Client: What surface does this nanobody cover on its target, a PssE/Cps14G family polysaccharide biosynthesis glycosyltransferase from Bacillaceae?

The target sequence: MIFVTVGTQKFPFDRLFIELDRLIGEGLLKEEVIAQIGYTKYQPKNFSTSQFLTEDEVEKYMNSSKIVITHAGTSSIINCMKKKKKTVVIPRLSKFNEHIDDHQIEIATLFKEKNAVELVENIEDLQKKIQECESKEYNFLTFDNQLLLASIRDYITGN

The starting nanobody: QVQLVESGGGLVQAGDSLTLSCAASGRTSDVFAMGWFRQHPGKEREFVASILVIGGPTYYADSVKGRFTISRDDVKNMVYLQMNSLKPEDTAVYYCAAARSEDNPDIVGDYNYWGQGTQVTVSS

Predicted structure:
């Protein structure tokens, strides 16, 4: 099972769900998909969706998934790392009206550079990145260490 | 599990400045956004300003943009609100808040932990 969760920002994320629905509908992705889609306007036809989930429901689906597909929310990525989940990340971009700014690109790039996540920069690569994610090993960062958290903050701010 | 304690409220004159402080303690590693909200008499809490713990973006209500500045000291686990050019309309109880998710930094319902509030009164 693949769990998809995209946060609760009051912005659509149509480009992710259009491509994911295409992959499943064309038989290019055969895993069961369960998705929390937030304020996405596109209505997927080929997998189960919910607009919102409780924190307990998100925890449950993450625990039972083999791969998590998510946006580049820092809390979402860190929760995946704590659970040692292989994670495919698609940053929300302001040019697609998915976020008020582009700060998620910086978050996603940081975690990719530390070999913690698989990063999708172009949505056309989604299938390839899911396939690569299944076979790769990742560095599941620990975040109970205040020095590591400080290092992440310094990297993002250029310090 | 996260405790928030505000300080720095008081009575000031219109045009004055004031700095609010918020001390965070407990399991602060679970916090991804911190912010200030205010409550005018007889009204609901409204958003003032917030800051993301990692990445550092700040957000402001239109009514305070350019006059108020939010900042954070990671070492001391402190969040500050610098309030300049205060107006009588800024009179409210100010609350520090913290959230486990940074998705909606301006939405009161997304904040999980709250301080007791500090009164700010701006006389004309």
């Amino acid at each position: 099972m693949i769990f998809v969760t995209v946060g609760t920002q009051k912005f659509p994320f149509d480009r992710l769900f259009i491509e994911l629905d295409r992959l499943i509908g064309e038989g290019l992705l055969k895993e069961e998909v369960i998705a929390q889609i937030g304020y996405t306007k596109y209505q997927p036809k080929n997998f189960s969706t919910s607009q919102f989930l409780t924190e307990d429901e998100v925890e449950k689906y993450m625990n039972s998934s083999k791969i998590v597909i998510t946006h580049a929310g820092t809390s979402s990525i860190i929760n995946c790392m704590k659970k040692k989940k292989k994670t495919v990340v698609i940053p929300r971009l302001s040019k697609f009206n998915e976020h008020i700014d582009d700060h998620q690109i910086e978050i996603a790039t940081l975690f990719k550079e530390k070999n913690a996540v698989e990063l999708v920069e172009n949505i056309e690569d989604l299938q390839k990145k899911i396939q690569e994610c299944e076979s790769k090993e990742y560095n599941f960062l620990t975040f109970d260490n205040q020095l590591l958290l400080a290092s992440i903050r310094d990297y993002i701010t250029g310090n | 599990q996260v405790q928030l304690v505000e300080s720095g409220g008081g009575l000031v004159q219109a045009g004055d400045s004031l700095t609010l402080s918020c001390a965070a303690s407990g399991r602060t590693s679970d916090v991804f956004a911190m912010g200030w909200f205010r409550q005018h008499p007889g009204k609901e809490r409204e958003f003032v300003a917030s800051i993301l713990v990692i990445g550092g973006p700040t957000y402001y209500a239109d009514s305070v943009k350019g006059r108020f500045t939010i900042s954070r000291d990671d070492v001391k686990n402190m969040v500050y609100l610098q309030m300049n050019s205060l107006k009588p309309e800024d009179t409210a109880v100010y609350y520090c808040a913290a959230a486990r998710s940074e998705d909606n930094p301006d939405i009161v319902g997304d904040y999980n932990y709250w301080g007791q509030g500090t009164q700010v009164t701006v006389s004309s």

Consultant: It covers several helices and neighbouring loops, mixing hydrophobic and polar patches. Every structure and binding verdict here comes from computation, not experiment. Numbering is sequential along each chain, with no antibody scheme. Mutations are always in the binder, and each variant is compared with the template, the best design so far.

Client: What happens with valine 53 to tyrosine and serine 101 to leucine?

Consultant: Predicted affinity decreases sharply. Val53 in CDR2 only grazes the target's Arg153, as Ser101 in CDR3 does its Ser75. The larger side chains may not fit, but the variant has no reliable pose to inspect.

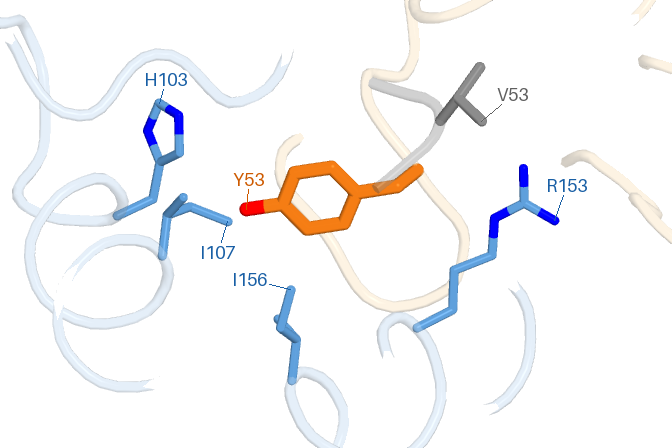
Valine 53 to tyrosine, overlaid on the template's pose near target His103, Ile107 and Arg153, with the old side chain gray, the new orange and target residues blue. Here and below, any dashes link polar atoms that lie close in one sampled model; the text counts only contacts that most of the models share.

Client: And phenylalanine 32 to tryptophan with glutamate 102 to serine?

Consultant: This variant underperforms badly in silico. In CDR1, Trp32 keeps the packing against target Thr74, Ser75 and Ile78 and adds Leu147. In CDR3, however, Glu102 hydrogen-bonds to target Thr74 and Ser75, whereas Ser102 holds only the Thr74 backbone. The pose shifts, and either mutation could be responsible.

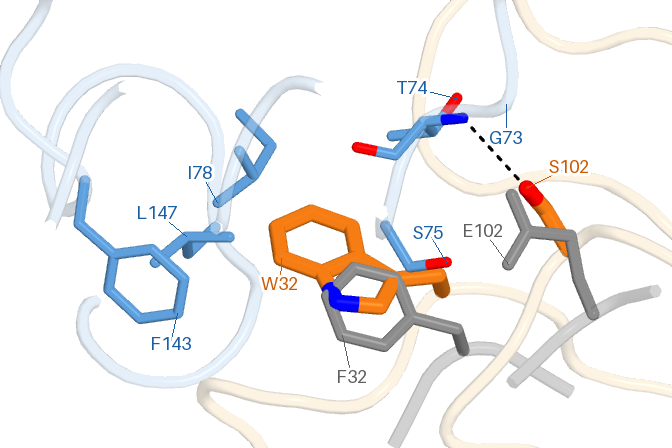
Phenylalanine 32 to tryptophan and glutamate 102 to serine, with target Thr74, Ser75, Ile78 and Leu147.

Client: How about proline 57 to glycine and glutamate 102 to aspartate?

Consultant: It is predicted to bind worse. Asp102 still hydrogen-bonds to target Thr74 and Ser75, but Gly57 in CDR2 lacks the proline's packing on target His103, and the binder's Leu52 loses that contact too. Uncovering the histidine may be the cost.

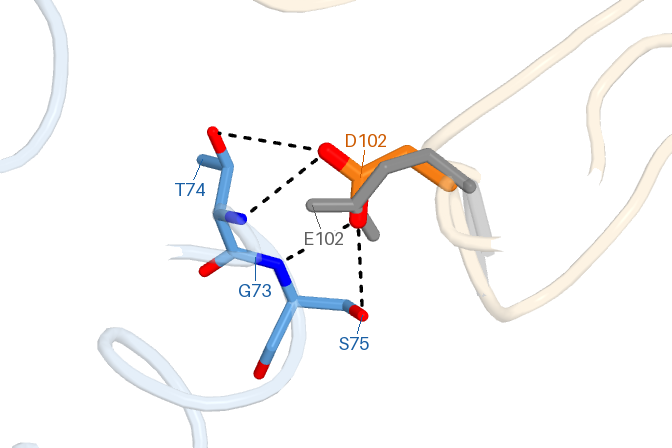
Glutamate 102 to aspartate, with target Gly73, Thr74 and Ser75.

Client: What of leucine 52 to tyrosine and isoleucine 107 to glutamate?

Consultant: The pair outperforms the starting design in silico and becomes the template. Tyr52 in CDR2 rests on target His103, as leucine does. In CDR3, Ile107 hardly reaches target Lys10, while Glu107 packs against it and forms a salt bridge. Opposite charges plausibly help, though neither mutation is tested alone.

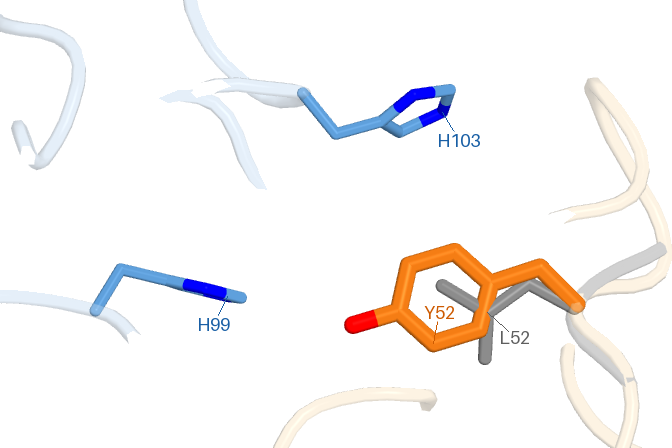
Leucine 52 to tyrosine, with target His99 and His103.

Client: Suppose we change alanine 33 to valine and arginine 100 to glutamate?

Consultant: Predicted affinity decreases. Position 33 in CDR1 makes no lasting target contact either way. Reversing the charge at 100 in CDR3 removes a salt bridge to target Glu55, and the binder's Asp30 loses its bridge to target Lys82. Those losses may outweigh the contacts gained elsewhere.

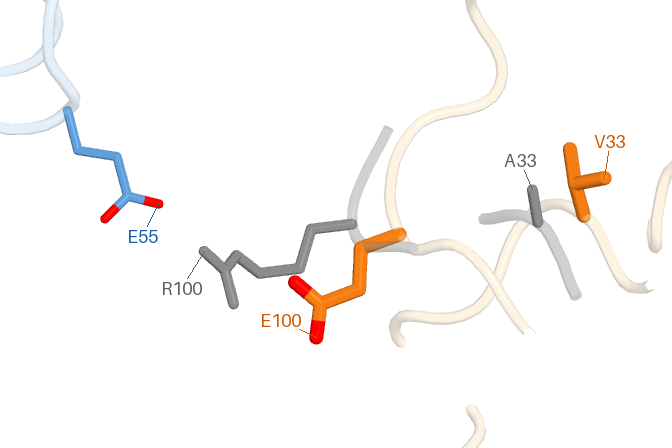
Arginine 100 to glutamate and alanine 33 to valine, with target Glu55.

Client: What do proline 57 to glycine and glutamate 102 to aspartate do in the current template?

Consultant: Here they are predicted to bind better, and both are carried forward, despite two lost salt bridges. Gly57 again gives up target His103, but the shorter Asp102 now packs against and hydrogen-bonds to both that histidine and target Thr74. The binder's Tyr52 also gains hydrogen bonds to target His99 and Asp101. The same mutations thus have opposite effects in two backgrounds, perhaps because tyrosine can make bonds that leucine cannot.

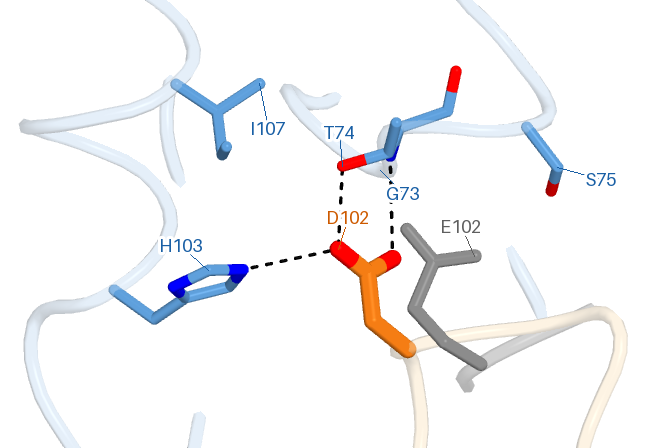
Glutamate 102 to aspartate, with target Thr74, Ser75 and His103.

Client: And alanine 99 to serine with arginine 100 to tyrosine?

Consultant: Predicted affinity is essentially unchanged, so the template stays. Neither residue at CDR3 position 99 engages the target. Arg100, already without its salt bridge, merely brushes target Ser75, as does tyrosine, so little seems to be at stake.

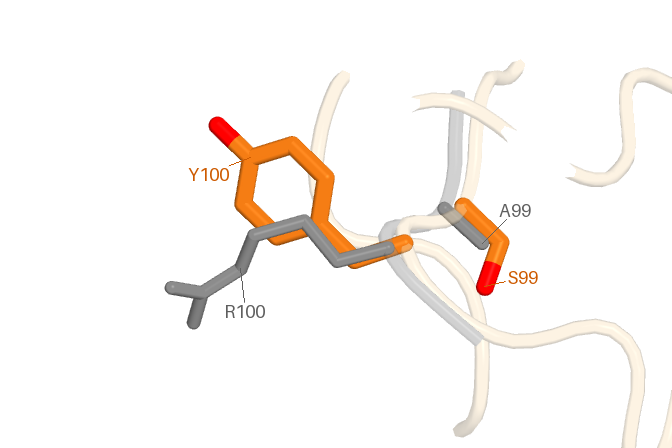
Arginine 100 to tyrosine and alanine 99 to serine, with no target residue near enough to draw.

Client: How does aspartate 102 to glutamate fare alongside aspartate 106 to tyrosine?

Consultant: It underperforms in silico. Tyr106 in CDR3 packs on target Ile100, which aspartate scarcely meets, but the binder's Pro105 loses that contact. Glu102 keeps target Thr74 and lets go of His103, while the binder's Tyr52 loses its bond to target His99. The longer acid may suit this arrangement less well.

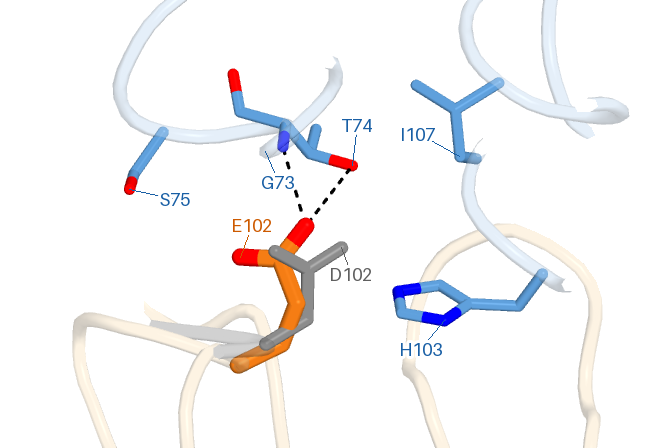
Aspartate 102 to glutamate, with target Gly73, Thr74 and His103.

Client: What about aspartate 30 to proline and tyrosine 59 to serine?

Consultant: That variant is predicted to bind worse. In CDR1, Pro30 trades a hydrogen bond to target Asn145 for packing on Asn145 and Tyr155. In CDR2, Ser59 barely reaches target Ile100, against which the tyrosine ring rests. Losing that hydrophobic cover is one possible cause.

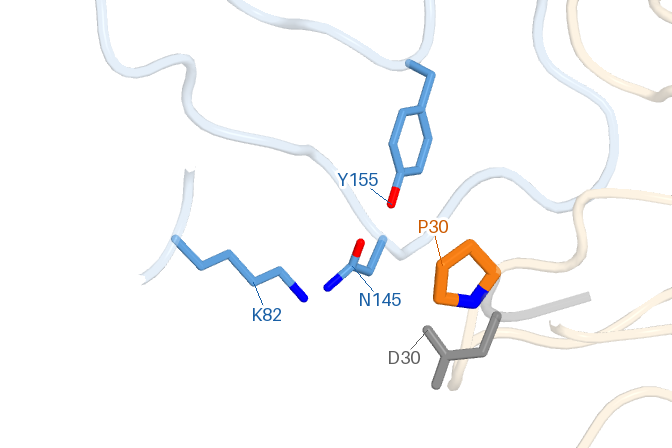
Aspartate 30 to proline, with target Lys82, Asn145 and Tyr155.

Client: And tyrosine 52 to leucine with arginine 100 to leucine?

Consultant: Predicted affinity decreases steeply. Leu52 still touches target His103 but cannot hydrogen-bond to His99 or Asp101, and the binder's Asp102 loses its hold on that same His103. Position 100 only skims target Ser75 before and after, so losing the tyrosine is the likelier cause.

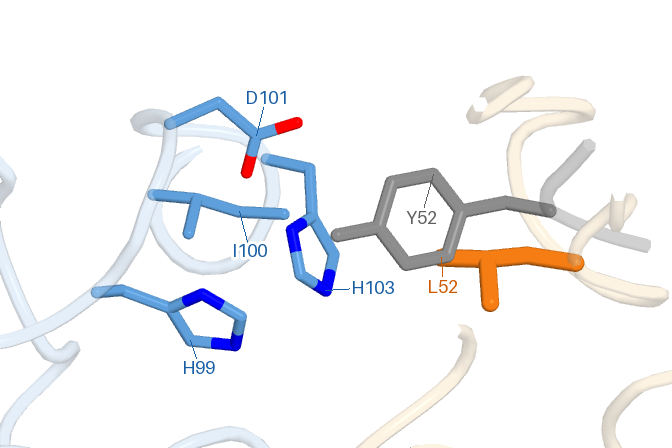
Tyrosine 52 to leucine, with target His99, Asp101 and His103.

Client: What comes of isoleucine 54 to tryptophan and aspartate 102 to methionine?

Consultant: They underperform severely in silico, with no dependable pose. In the template, Ile54 of CDR2 nestles against target Ile107, Leu149 and Ile152. Tryptophan may be too bulky there, and methionine lacks the carboxylate with which Asp102 bonds to target Thr74 and His103.

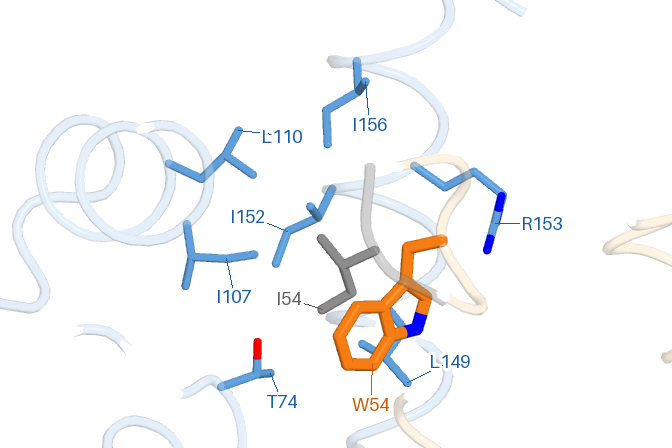
Isoleucine 54 to tryptophan, overlaid on the template's pose near target Ile107, Leu149 and Ile152.

Client: How about serine 29 to threonine and aspartate 102 to histidine?

Consultant: The variant is predicted to bind far worse. Thr29 in CDR1 keeps target Gln146 and adds Asn145. His102 still bonds to target Thr74 but not His103, and the binder's Tyr52 loses its bond to target His99. A ring probably substitutes poorly for the small acid.

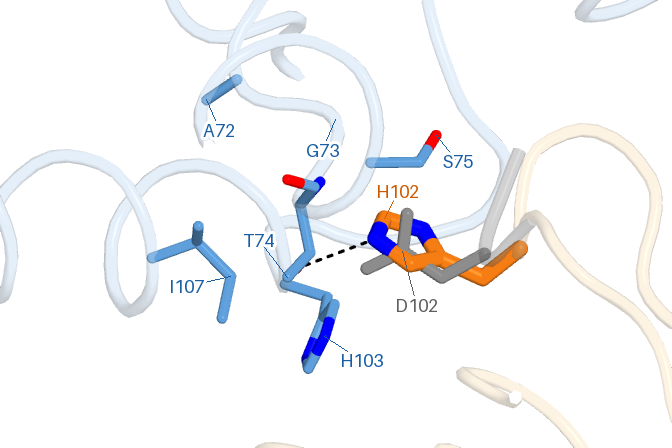
Aspartate 102 to histidine, with target Gly73, Thr74 and His103.

Client: And tyrosine 52 to aspartate with isoleucine 54 to serine?

Consultant: Predicted affinity decreases. Both new residues hydrogen-bond to target His103, but the tyrosine's bonds to target His99 and Asp101 disappear, along with the isoleucine's hydrophobic packing. The binder's Asp102 also loses the histidine. Small polar groups apparently do not make up the difference.

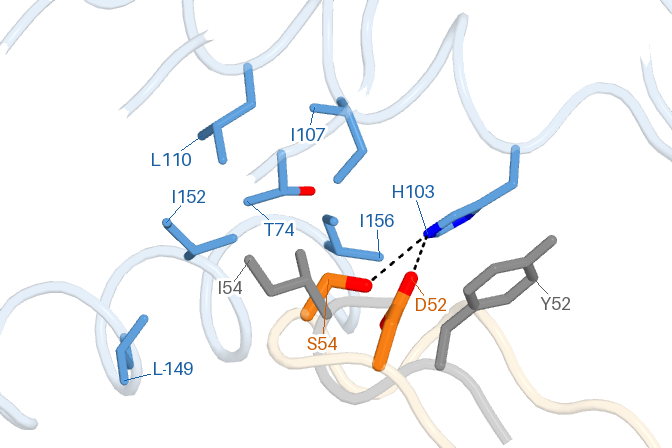
Isoleucine 54 to serine and tyrosine 52 to aspartate, with target His103, Ile107, Leu149 and Ile152.

Client: What happens with serine 29 to phenylalanine and alanine 33 to valine?

Consultant: This outperforms the template in silico and replaces it. Phe29 lies against target Asn145, whereas serine touches Gln146, and Val33 still makes no lasting target contact. The binder's Arg100 gains a backbone hydrogen bond to target Ser75 and its Asp106 packs on target Ile100, but some packing on target Leu149 is lost. The contacts do not clearly explain the gain.

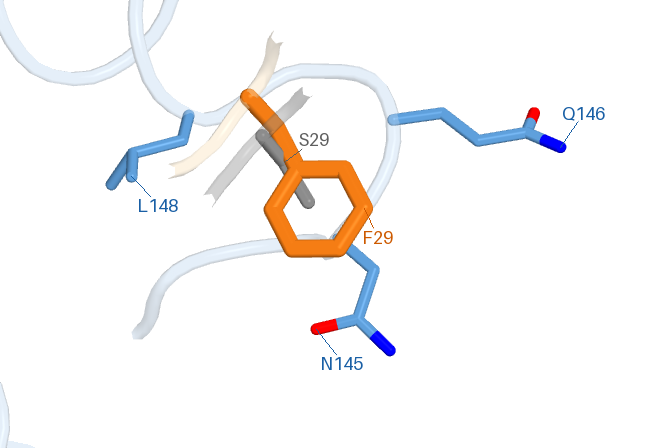
Serine 29 to phenylalanine, with target Asn145, Gln146 and Leu148.

Client: And tyrosine 52 to phenylalanine with tyrosine 59 to asparagine?

Consultant: They are predicted to bind much worse. Phe52 loses the contacts with target His99, Asp101 and His103, and Asn59 leaves target Ile100. Phenylalanine lacks only the hydroxyl, which suggests that this group anchors the ring, though the other mutation may share the blame.

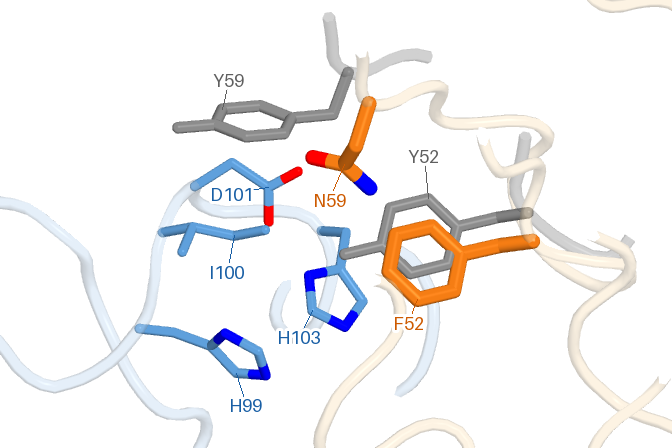
Tyrosine 52 to phenylalanine and tyrosine 59 to asparagine, with target His99, Ile100, Asp101 and His103.

Client: What about tyrosine 52 to asparagine and arginine 100 to lysine?

Consultant: Predicted affinity decreases greatly. Lys100 swaps the backbone bond to target Ser75 for a salt bridge to Glu55, but Asn52 keeps none of the tyrosine's contacts and the pose shifts. Polarity without the ring's reach seems insufficient.

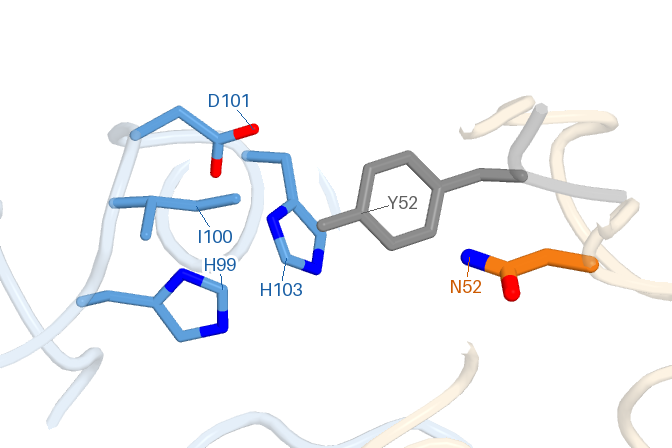
Tyrosine 52 to asparagine, with target His99, Asp101 and His103.

Client: Which design is best overall?

Consultant: The template carrying Phe29, Val33, Tyr52, Gly57, Asp102 and Glu107. It is predicted to bind far better than the start, with a confidently modelled interface.

Its sequence: QVQLVESGGGLVQAGDSLTLSCAASGRTFDVFVMGWFRQHPGKEREFVASIYVIGGGTYYADSVKGRFTISRDDVKNMVYLQMNSLKPEDTAVYYCAAARSDDNPDEVGDYNYWGQGTQVTVSS

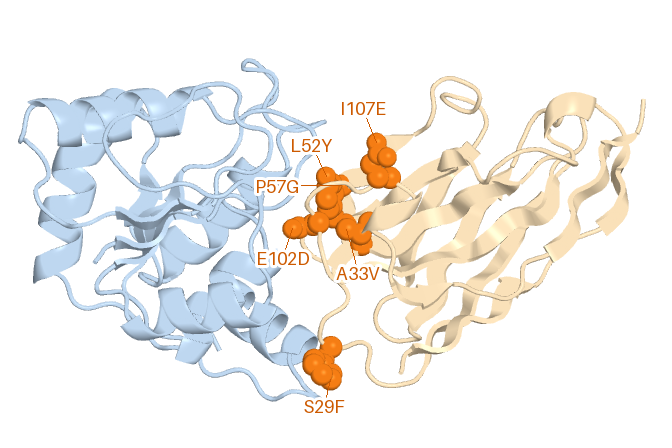
The whole final complex, target pale blue and binder pale orange, with side chains that differ from the start as orange spheres.

Client: So what does this target want from a binder?

Consultant: The predictions favor tyrosine at binder position 52, bonding to target His99 and Asp101, together with aspartate at 102, linking target Thr74 and His103. They favor hydrophobic cover from Phe32 on target Thr74, Ile78 and Leu148, from Ile54 on target Ile107 and Ile152, and from Tyr59 on target Ile100. The binder's polar Asp103 and Asn104 hold the target loop from Thr8 to Lys10, while the acidic Asp106 and Glu107 pair with that lysine. At the edges, framework Asp74 meets target Arg153 and Phe29 meets target Asn145.

The predictions argue against replacing Tyr52, shrinking Tyr59, putting tryptophan or serine at 54, or using serine, methionine or histidine at 102. Because the mutations come in pairs, each of these preferences remains an inference.